Mutating a nanobody against a Kaiserbacteria glycosyl transferase

The target was a family 2/family 8 glycosyl transferase from Candidatus Kaiserbacteria, possibly a single domain of it: MEQNTSITFSFIVRAYNAKKTLGRAIESALSQDFDGPYEVIVVDDGSTDGTAEVLSSFTDERISLIQQENKGLIGASQTGLEAARGVVIMLLDADDESFSHTIRTVMPKFADSSIDYVYGDYHEEFEGTTKLVKASDVFKVPAGGIAWRREKLRVAGGFVGDTIFPEYELLLRMWGSWRGTYIAESLFLYHRDVSSITGDRKLVERAIEIICAKFPERAEQVNLIRSYDPLAT

The starting nanobody, numbered sequentially like the target, was: QVQLVESGGGLVQAGGSLRLSCAASGITSRILYMAWYRQDPGKQRALVARIFVRGRIDYDDSVKGRFTISRDNAKNTVHLQMNSLKPEDTAVYYCNAVDRSTGEHYWGQGTQVTVSS

A model of the two together, with the target as the first chain:
């Protein structure tokens, strides 16, 4: 009789042309001070630079790789969600890093069955300088700073739409129905770079316009997203 | 107080070798990785090699096969063995360590490596 393994947490690592940074992201995810079973799902979203080859240097059984034609951040997030087995999931971009305390910090909050998501502070690295950013609102926290109850995401239909901010689309879609809580702890290191997806101002502005048009009744929350400047120092 | 102290830089002829060393103090068990970066005039620091606490090693493609990074875990010391040196390897080399709880980067003062033709 095969024993059913209960995975408690899933990282979903979204990778596109990330050969230089993916190894660091995975190493940070594998370096958790957490005793429970967890997994690291790497979604290679159509890379052409040898990103998937990075995975051949890892032998850890917690890692799985899914390769697909490019579907963008939403598509990669959804692919990872569909493969995830954890009770809780967090997105992790392939150029960012988790902290050793991330899982053990967020997991206890989900013992309260009424909590659907958790968000926290983060550190931001820009041009060699690292600073703590205190979360003032969930709509100002990058994707890697939000943990989700997986079953709630699945029932809600997961990550959908045409945006580079799948987390904000989901929060807007479920606003009023879901309960979140804030943790005053830094949950990840965000590497801010003008060459990243969020460093492309036209792409960011278009994504915000799409979200704004979809949720006109959420004007207060949409305005918080509009004030978010990923290039600000 | 975190301090990184580098040694081993200098002048060497092409084809020669140098060994850089970096000792970290004030950081106990919180290192995610230690690394060597290089900086050319007018450019940002670029990764040369890094070694993670779990033992994974990354090298820049230009140094693979010629440089070897190693770590003395008991001493929080990292070394860079630089063999078959080329004039293009001339740069200031910086030791780097990263805190796995905050992602904070700590840097040494830098050591000059000069490779003459």

All structures and binding effects described here were predicted by computation, and none was measured in a laboratory.

The first mutant carried R56→S in the binder's CDR2. R56 lay against the target's G23, E27 and F58 and hydrogen-bonded to its S57. With serine in place, predicted binding fell sharply. No reliable bound arrangement emerged, probably because serine was too small to cover this patch.

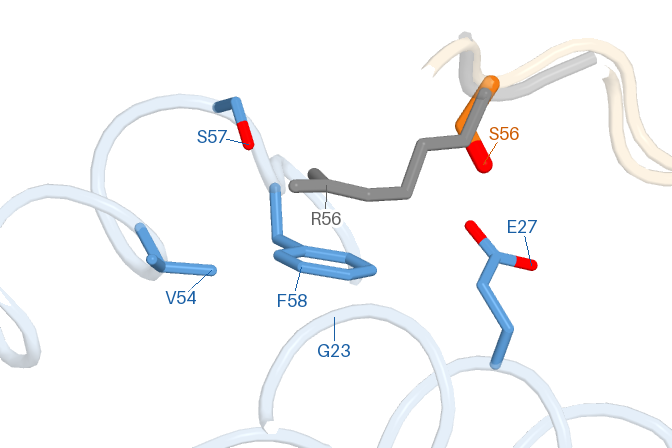
R56→S laid onto the earlier design's pose, with the old side chain gray, the new one orange and target G23, E27, S57 and F58 blue. Each close-up shows one of several predicted models, with close polar atoms joined by dashes; a bond that most other predictions lack is treated as absent in the text.

Next came R50→L in CDR2 with R100→G in CDR3. R50 hydrogen-bonded to the backbone of target K20 and rested against the like-charged R24. R100 formed a salt bridge with target D33 and a backbone hydrogen bond with target S100. Introducing the pair decreased predicted affinity. L50 made no lasting contact, while G100 kept the backbone bond and binder R30 took up a salt bridge with D33. Either lost arginine could have been responsible.

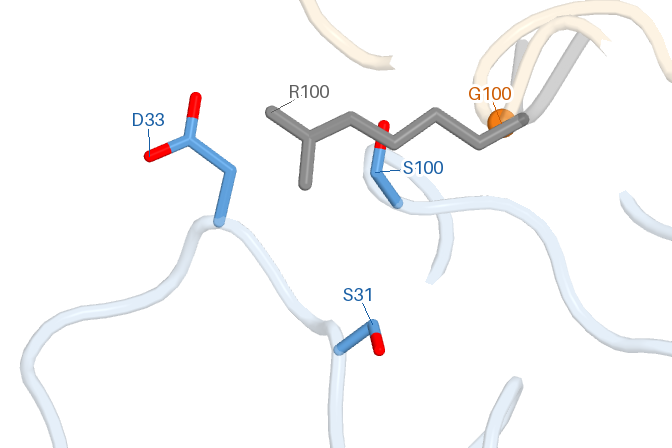
R100→G beside target S31, D33 and S100.

R56→I put a branched hydrocarbon in place of the arginine spanning target G23, E27, S57 and F58. This mutant was predicted to bind far more loosely than the running best, still the starting design. Its placement was uncertain, suggesting that hydrophobicity alone could not replace arginine's reach and hydrogen bonding.

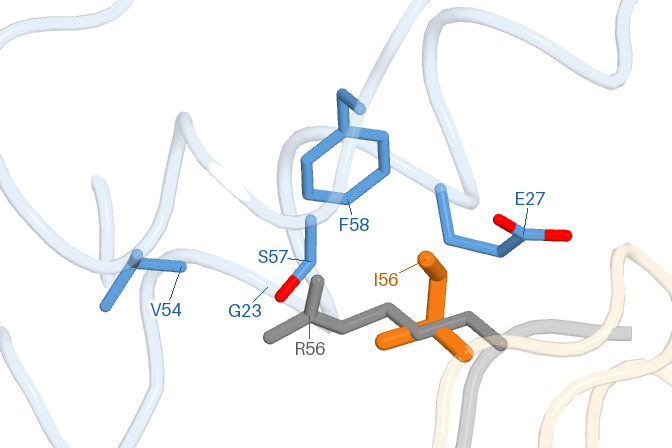
R56→I beside target G23, E27, S57 and F58.

R54→Y and R56→A changed two CDR2 arginines together. R54 touched target L30 and formed salt bridges with E27 and D60, while R56 covered the neighboring patch around F58. Their computed effect was to weaken binding greatly, leaving no dependable model of the complex. Removing both positive charges beside E27 was a plausible cause, though their shares could not be separated.

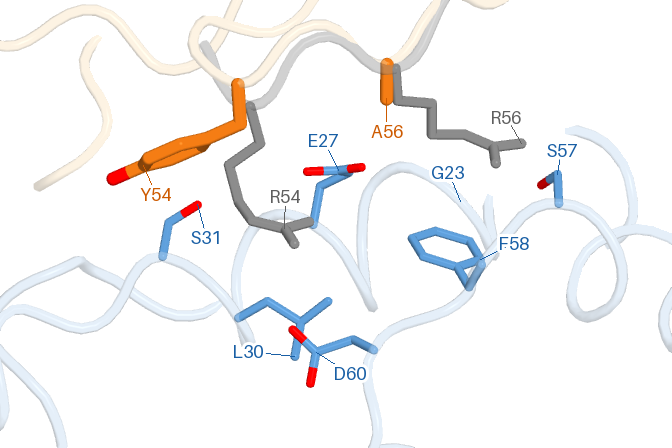
R54→Y and R56→A laid onto the earlier design's pose, near target E27, L30, F58 and D60.

F52→M replaced the CDR2 ring that sat against R24 and E27 on a target helix. With this mutation, affinity was expected to decrease steeply. The binder found no convincing position, perhaps because a flexible chain could not reproduce the broad, rigid face of phenylalanine.

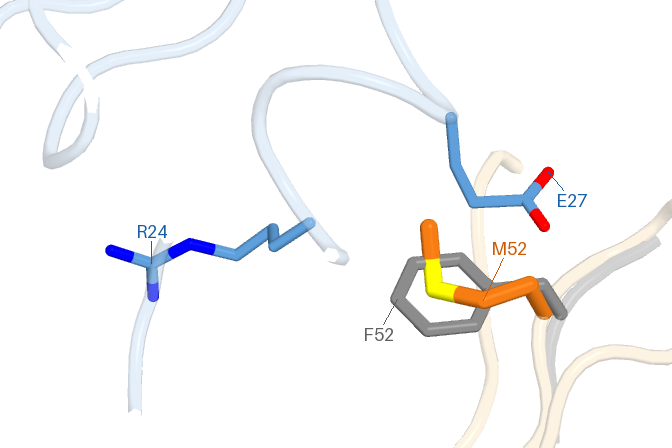
F52→M beside target R24 and E27.

S101→H enlarged a CDR3 residue that only grazed the target's F99, S100 and H101. In this mutant, the predicted association was weaker than in the running best. The docking became uncertain. A bulky ring may have crowded the loop, but the slight original contacts offered no firm explanation.

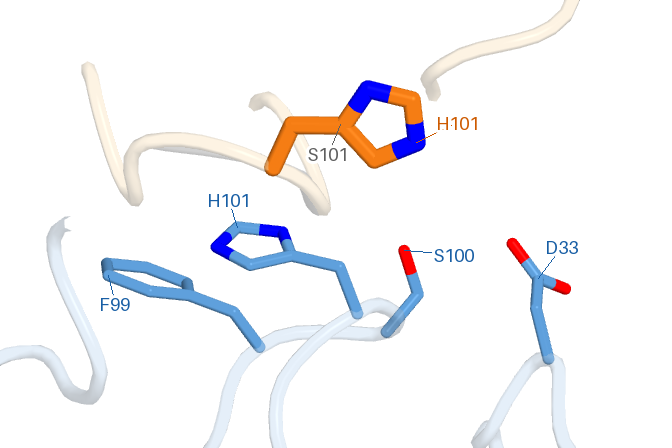
S101→H near target D33, F99, S100 and H101.

R54→I altered only the arginine that touched target L30 and bridged E27 and D60. With isoleucine there, computed binding fell sharply, and no trustworthy complex formed. Isoleucine might have suited L30 but could not pair with either carboxylate, which suggested that the salt bridges mattered.

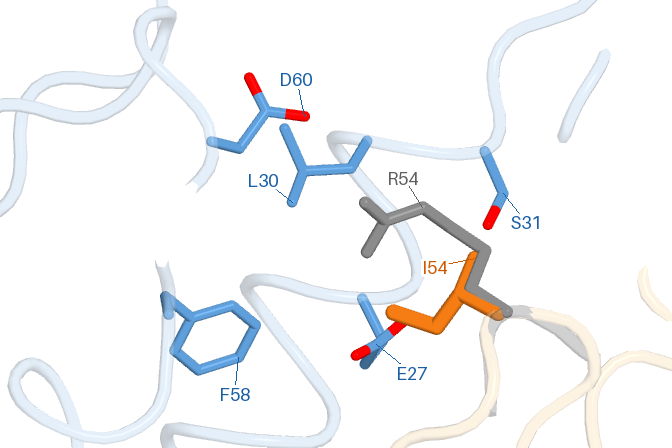
R54→I laid onto the earlier design's pose, near target E27, L30 and D60.

R56→M offered a long, uncharged chain to the arginine's partners, target G23, E27, S57 and F58. Introducing it greatly decreased predicted affinity. The binding geometry was unresolved, so length and flexibility were apparently not enough for this patch.

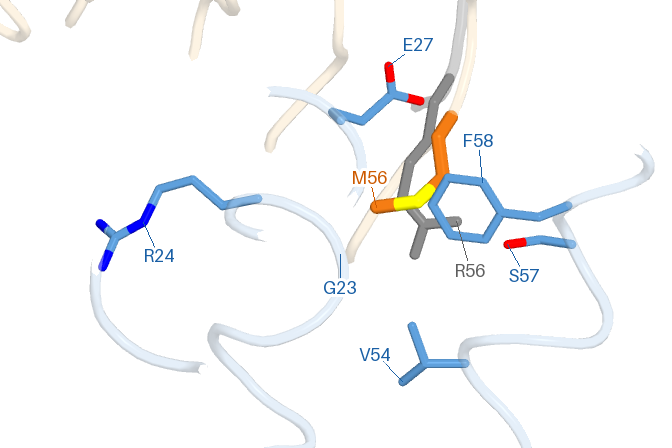
R56→M beside target G23, E27, S57 and F58.

R100→K and T102→N were combined in CDR3. R100 engaged target D33 and S100, and T102 leaned on H123 in a target strand. The mutant was predicted to bind more tightly and became the running best. K100 kept the packing and backbone bond with S100, though the D33 salt bridge did not appear in this model. N102 only brushed target F99, H123 and T130. These contacts did not explain the gain, and neither mutation could be credited alone.

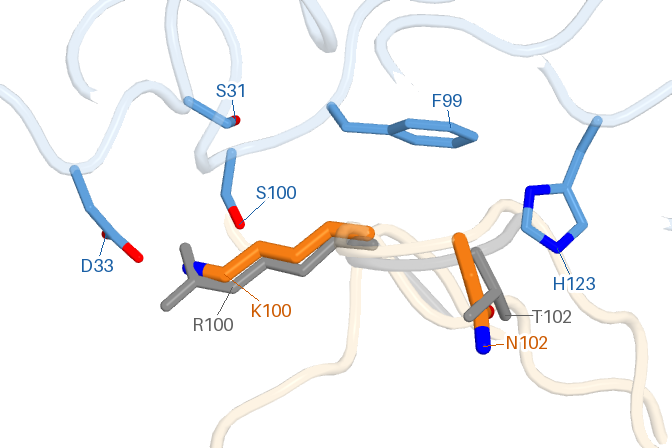
R100→K and T102→N near target D33, F99, S100 and H123.

On that background, R50→W and F52→H changed two binder residues touching target R24, of which F52 also touched E27. What they did to modelled binding was weaken it severely, with no credible docking left. Tryptophan may have been too bulky, or histidine too small and polar, to sit against the helix.

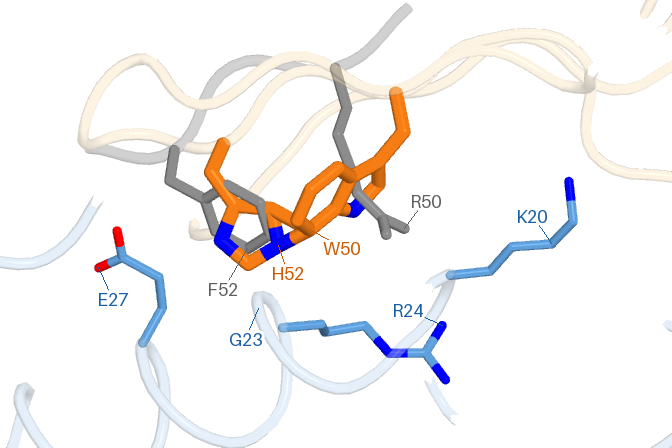
R50→W and F52→H near target K20, R24 and E27.

F52→K was paired with S101→R. F52 rested on target R24 and E27, and the backbone of binder S101 hydrogen-bonded to target H101. With both changes, affinity was expected to drop a long way. The complex could not be modelled with confidence. Lysine removed the ring and put a positive charge near R24, while arginine added bulk at 101, so either could have hurt.

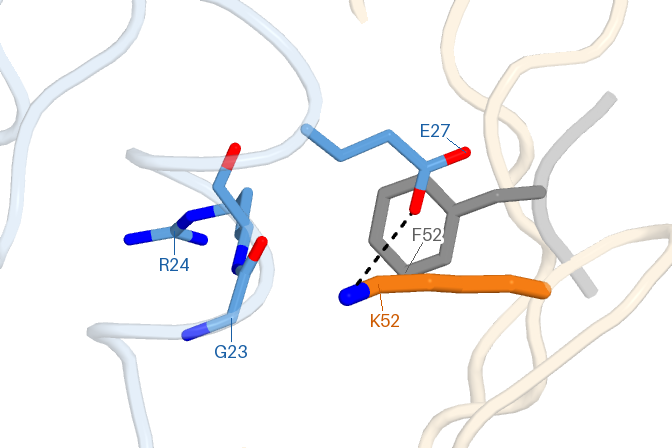
F52→K beside target G23, R24 and E27.

R56→Y brought an aromatic ring to the site where arginine touched target G23, E27 and F58 and hydrogen-bonded to S57. In this mutant, the computed association was stronger, and it became the running best. Y56 lay against all four residues and reached target V54 as well. Positive charge was evidently dispensable here. Tyrosine and arginine both hold a flat, polar-edged group well out from the backbone, a feature that serine, alanine, isoleucine and methionine lack and that this patch probably favored.

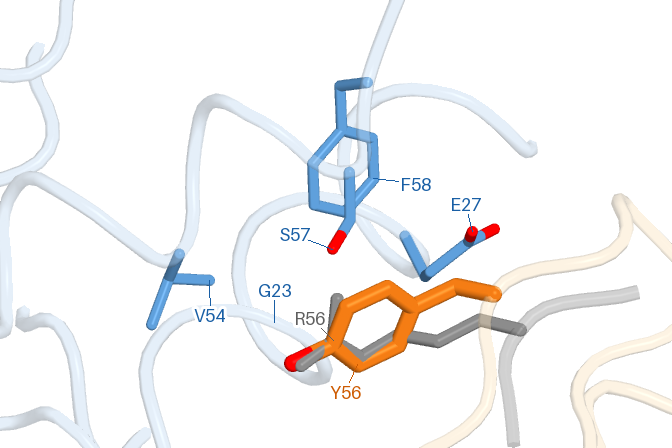
R56→Y beside target G23, E27, V54, S57 and F58.

I31→L in CDR1 accompanied D58→E in CDR2. I31 had no persistent target contact, and D58 barely reached target K20. With both in place, predicted binding rose, and both were kept. L31 stayed clear of the target, while E58 lightly touched K20, G23 and R24. Y56 lost its contact with V54, and an intermittently modelled salt bridge from K100 to target D33 was absent. The longer acid may have better approached the basic K20 and R24, but its effect was not isolated.

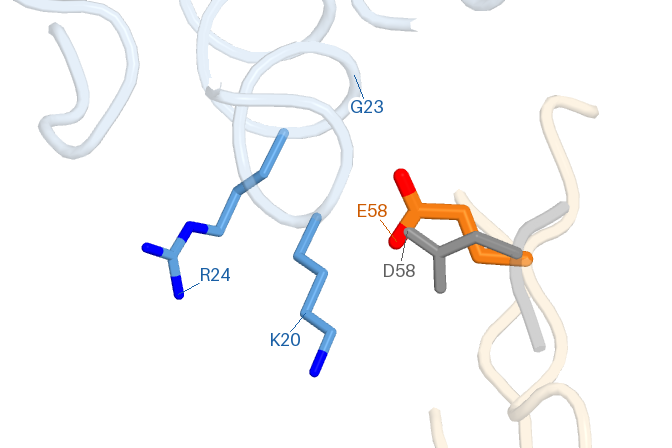
D58→E near target K20, G23 and R24.

V98→G removed a CDR3 side chain that had no regular contact with the target. Introducing it increased predicted affinity, giving a new running best. G98 made no contact either, but N102 now settled against target H123, and R50 stopped packing against target R24. The benefit was presumably indirect, with glycine letting the loop adjust.

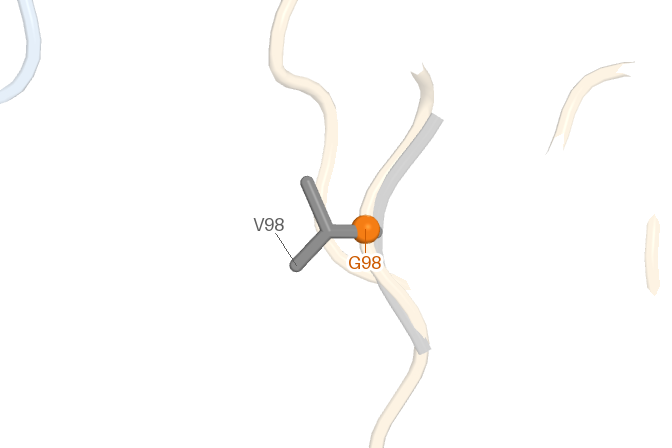
V98→G, with no target residue close enough to be drawn.

L32→I in CDR1 was combined with R54→Y. L32 rested on target S28, and R54 still touched L30 and bridged E27 and D60. The mutant was predicted to bind far more loosely than the running best and had no well-defined bound position. As with the other replacements of R54, lost salt bridges were a likely cause, though I32 may have contributed.

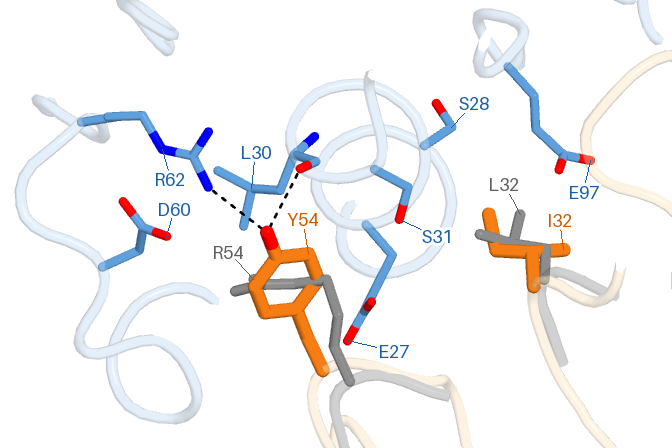
L32→I and R54→Y near target E27, S28, L30 and D60.

N102→D exchanged the amide lying against target H123 for an acid of similar size. Its computed effect was to leave binding about as it was. D102 kept the H123 contact, suggesting that charge mattered little there, and the running best retained N102.

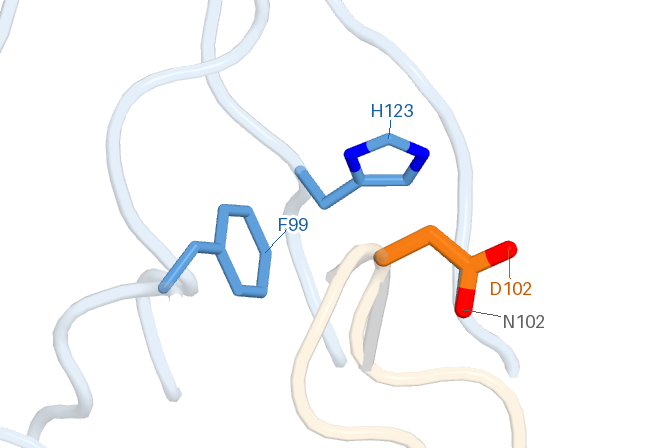
N102→D beside target F99 and H123.

The best design overall carried I31→L, R56→Y, D58→E, V98→G, R100→K and T102→N, and was predicted, with a confidently modelled interface, to bind far better than the start: QVQLVESGGGLVQAGGSLRLSCAASGITSRLLYMAWYRQDPGKQRALVARIFVRGYIEYDDSVKGRFTISRDNAKNTVHLQMNSLKPEDTAVYYCNAGDKSNGEHYWGQGTQVTVSS

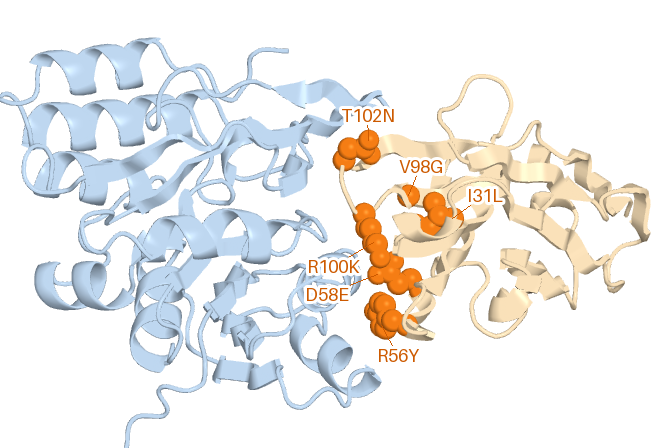
The final complex, with the target pale blue, the binder pale orange and side chains differing from the start as orange spheres.

The predictions favored an interface carried by CDR2 around the target's E27. They called for phenylalanine at binder position 52 against target R24 and E27, arginine at 54 to bridge E27 and D60, and a large, flat side chain at 56, preferably tyrosine, over G23, E27, S57 and F58. Binder E58, which finally hydrogen-bonded to the backbone of target R24, and L32, against target S28, supported this core. R50 remained despite the like charge of R24, but was never replaced on its own.

In CDR3, the models favored glycine at 98 and accepted lysine at 100 and either asparagine or aspartate at 102, against target H123. Backbone hydrogen bonds from binder K100 to target S100 and from binder G103 to target T130 helped hold the loop. The changes to avoid, by these predictions, were loss of the phenyl ring at 52, loss of the positive charge at 54, small or aliphatic side chains at 56, and probably bulk at 101.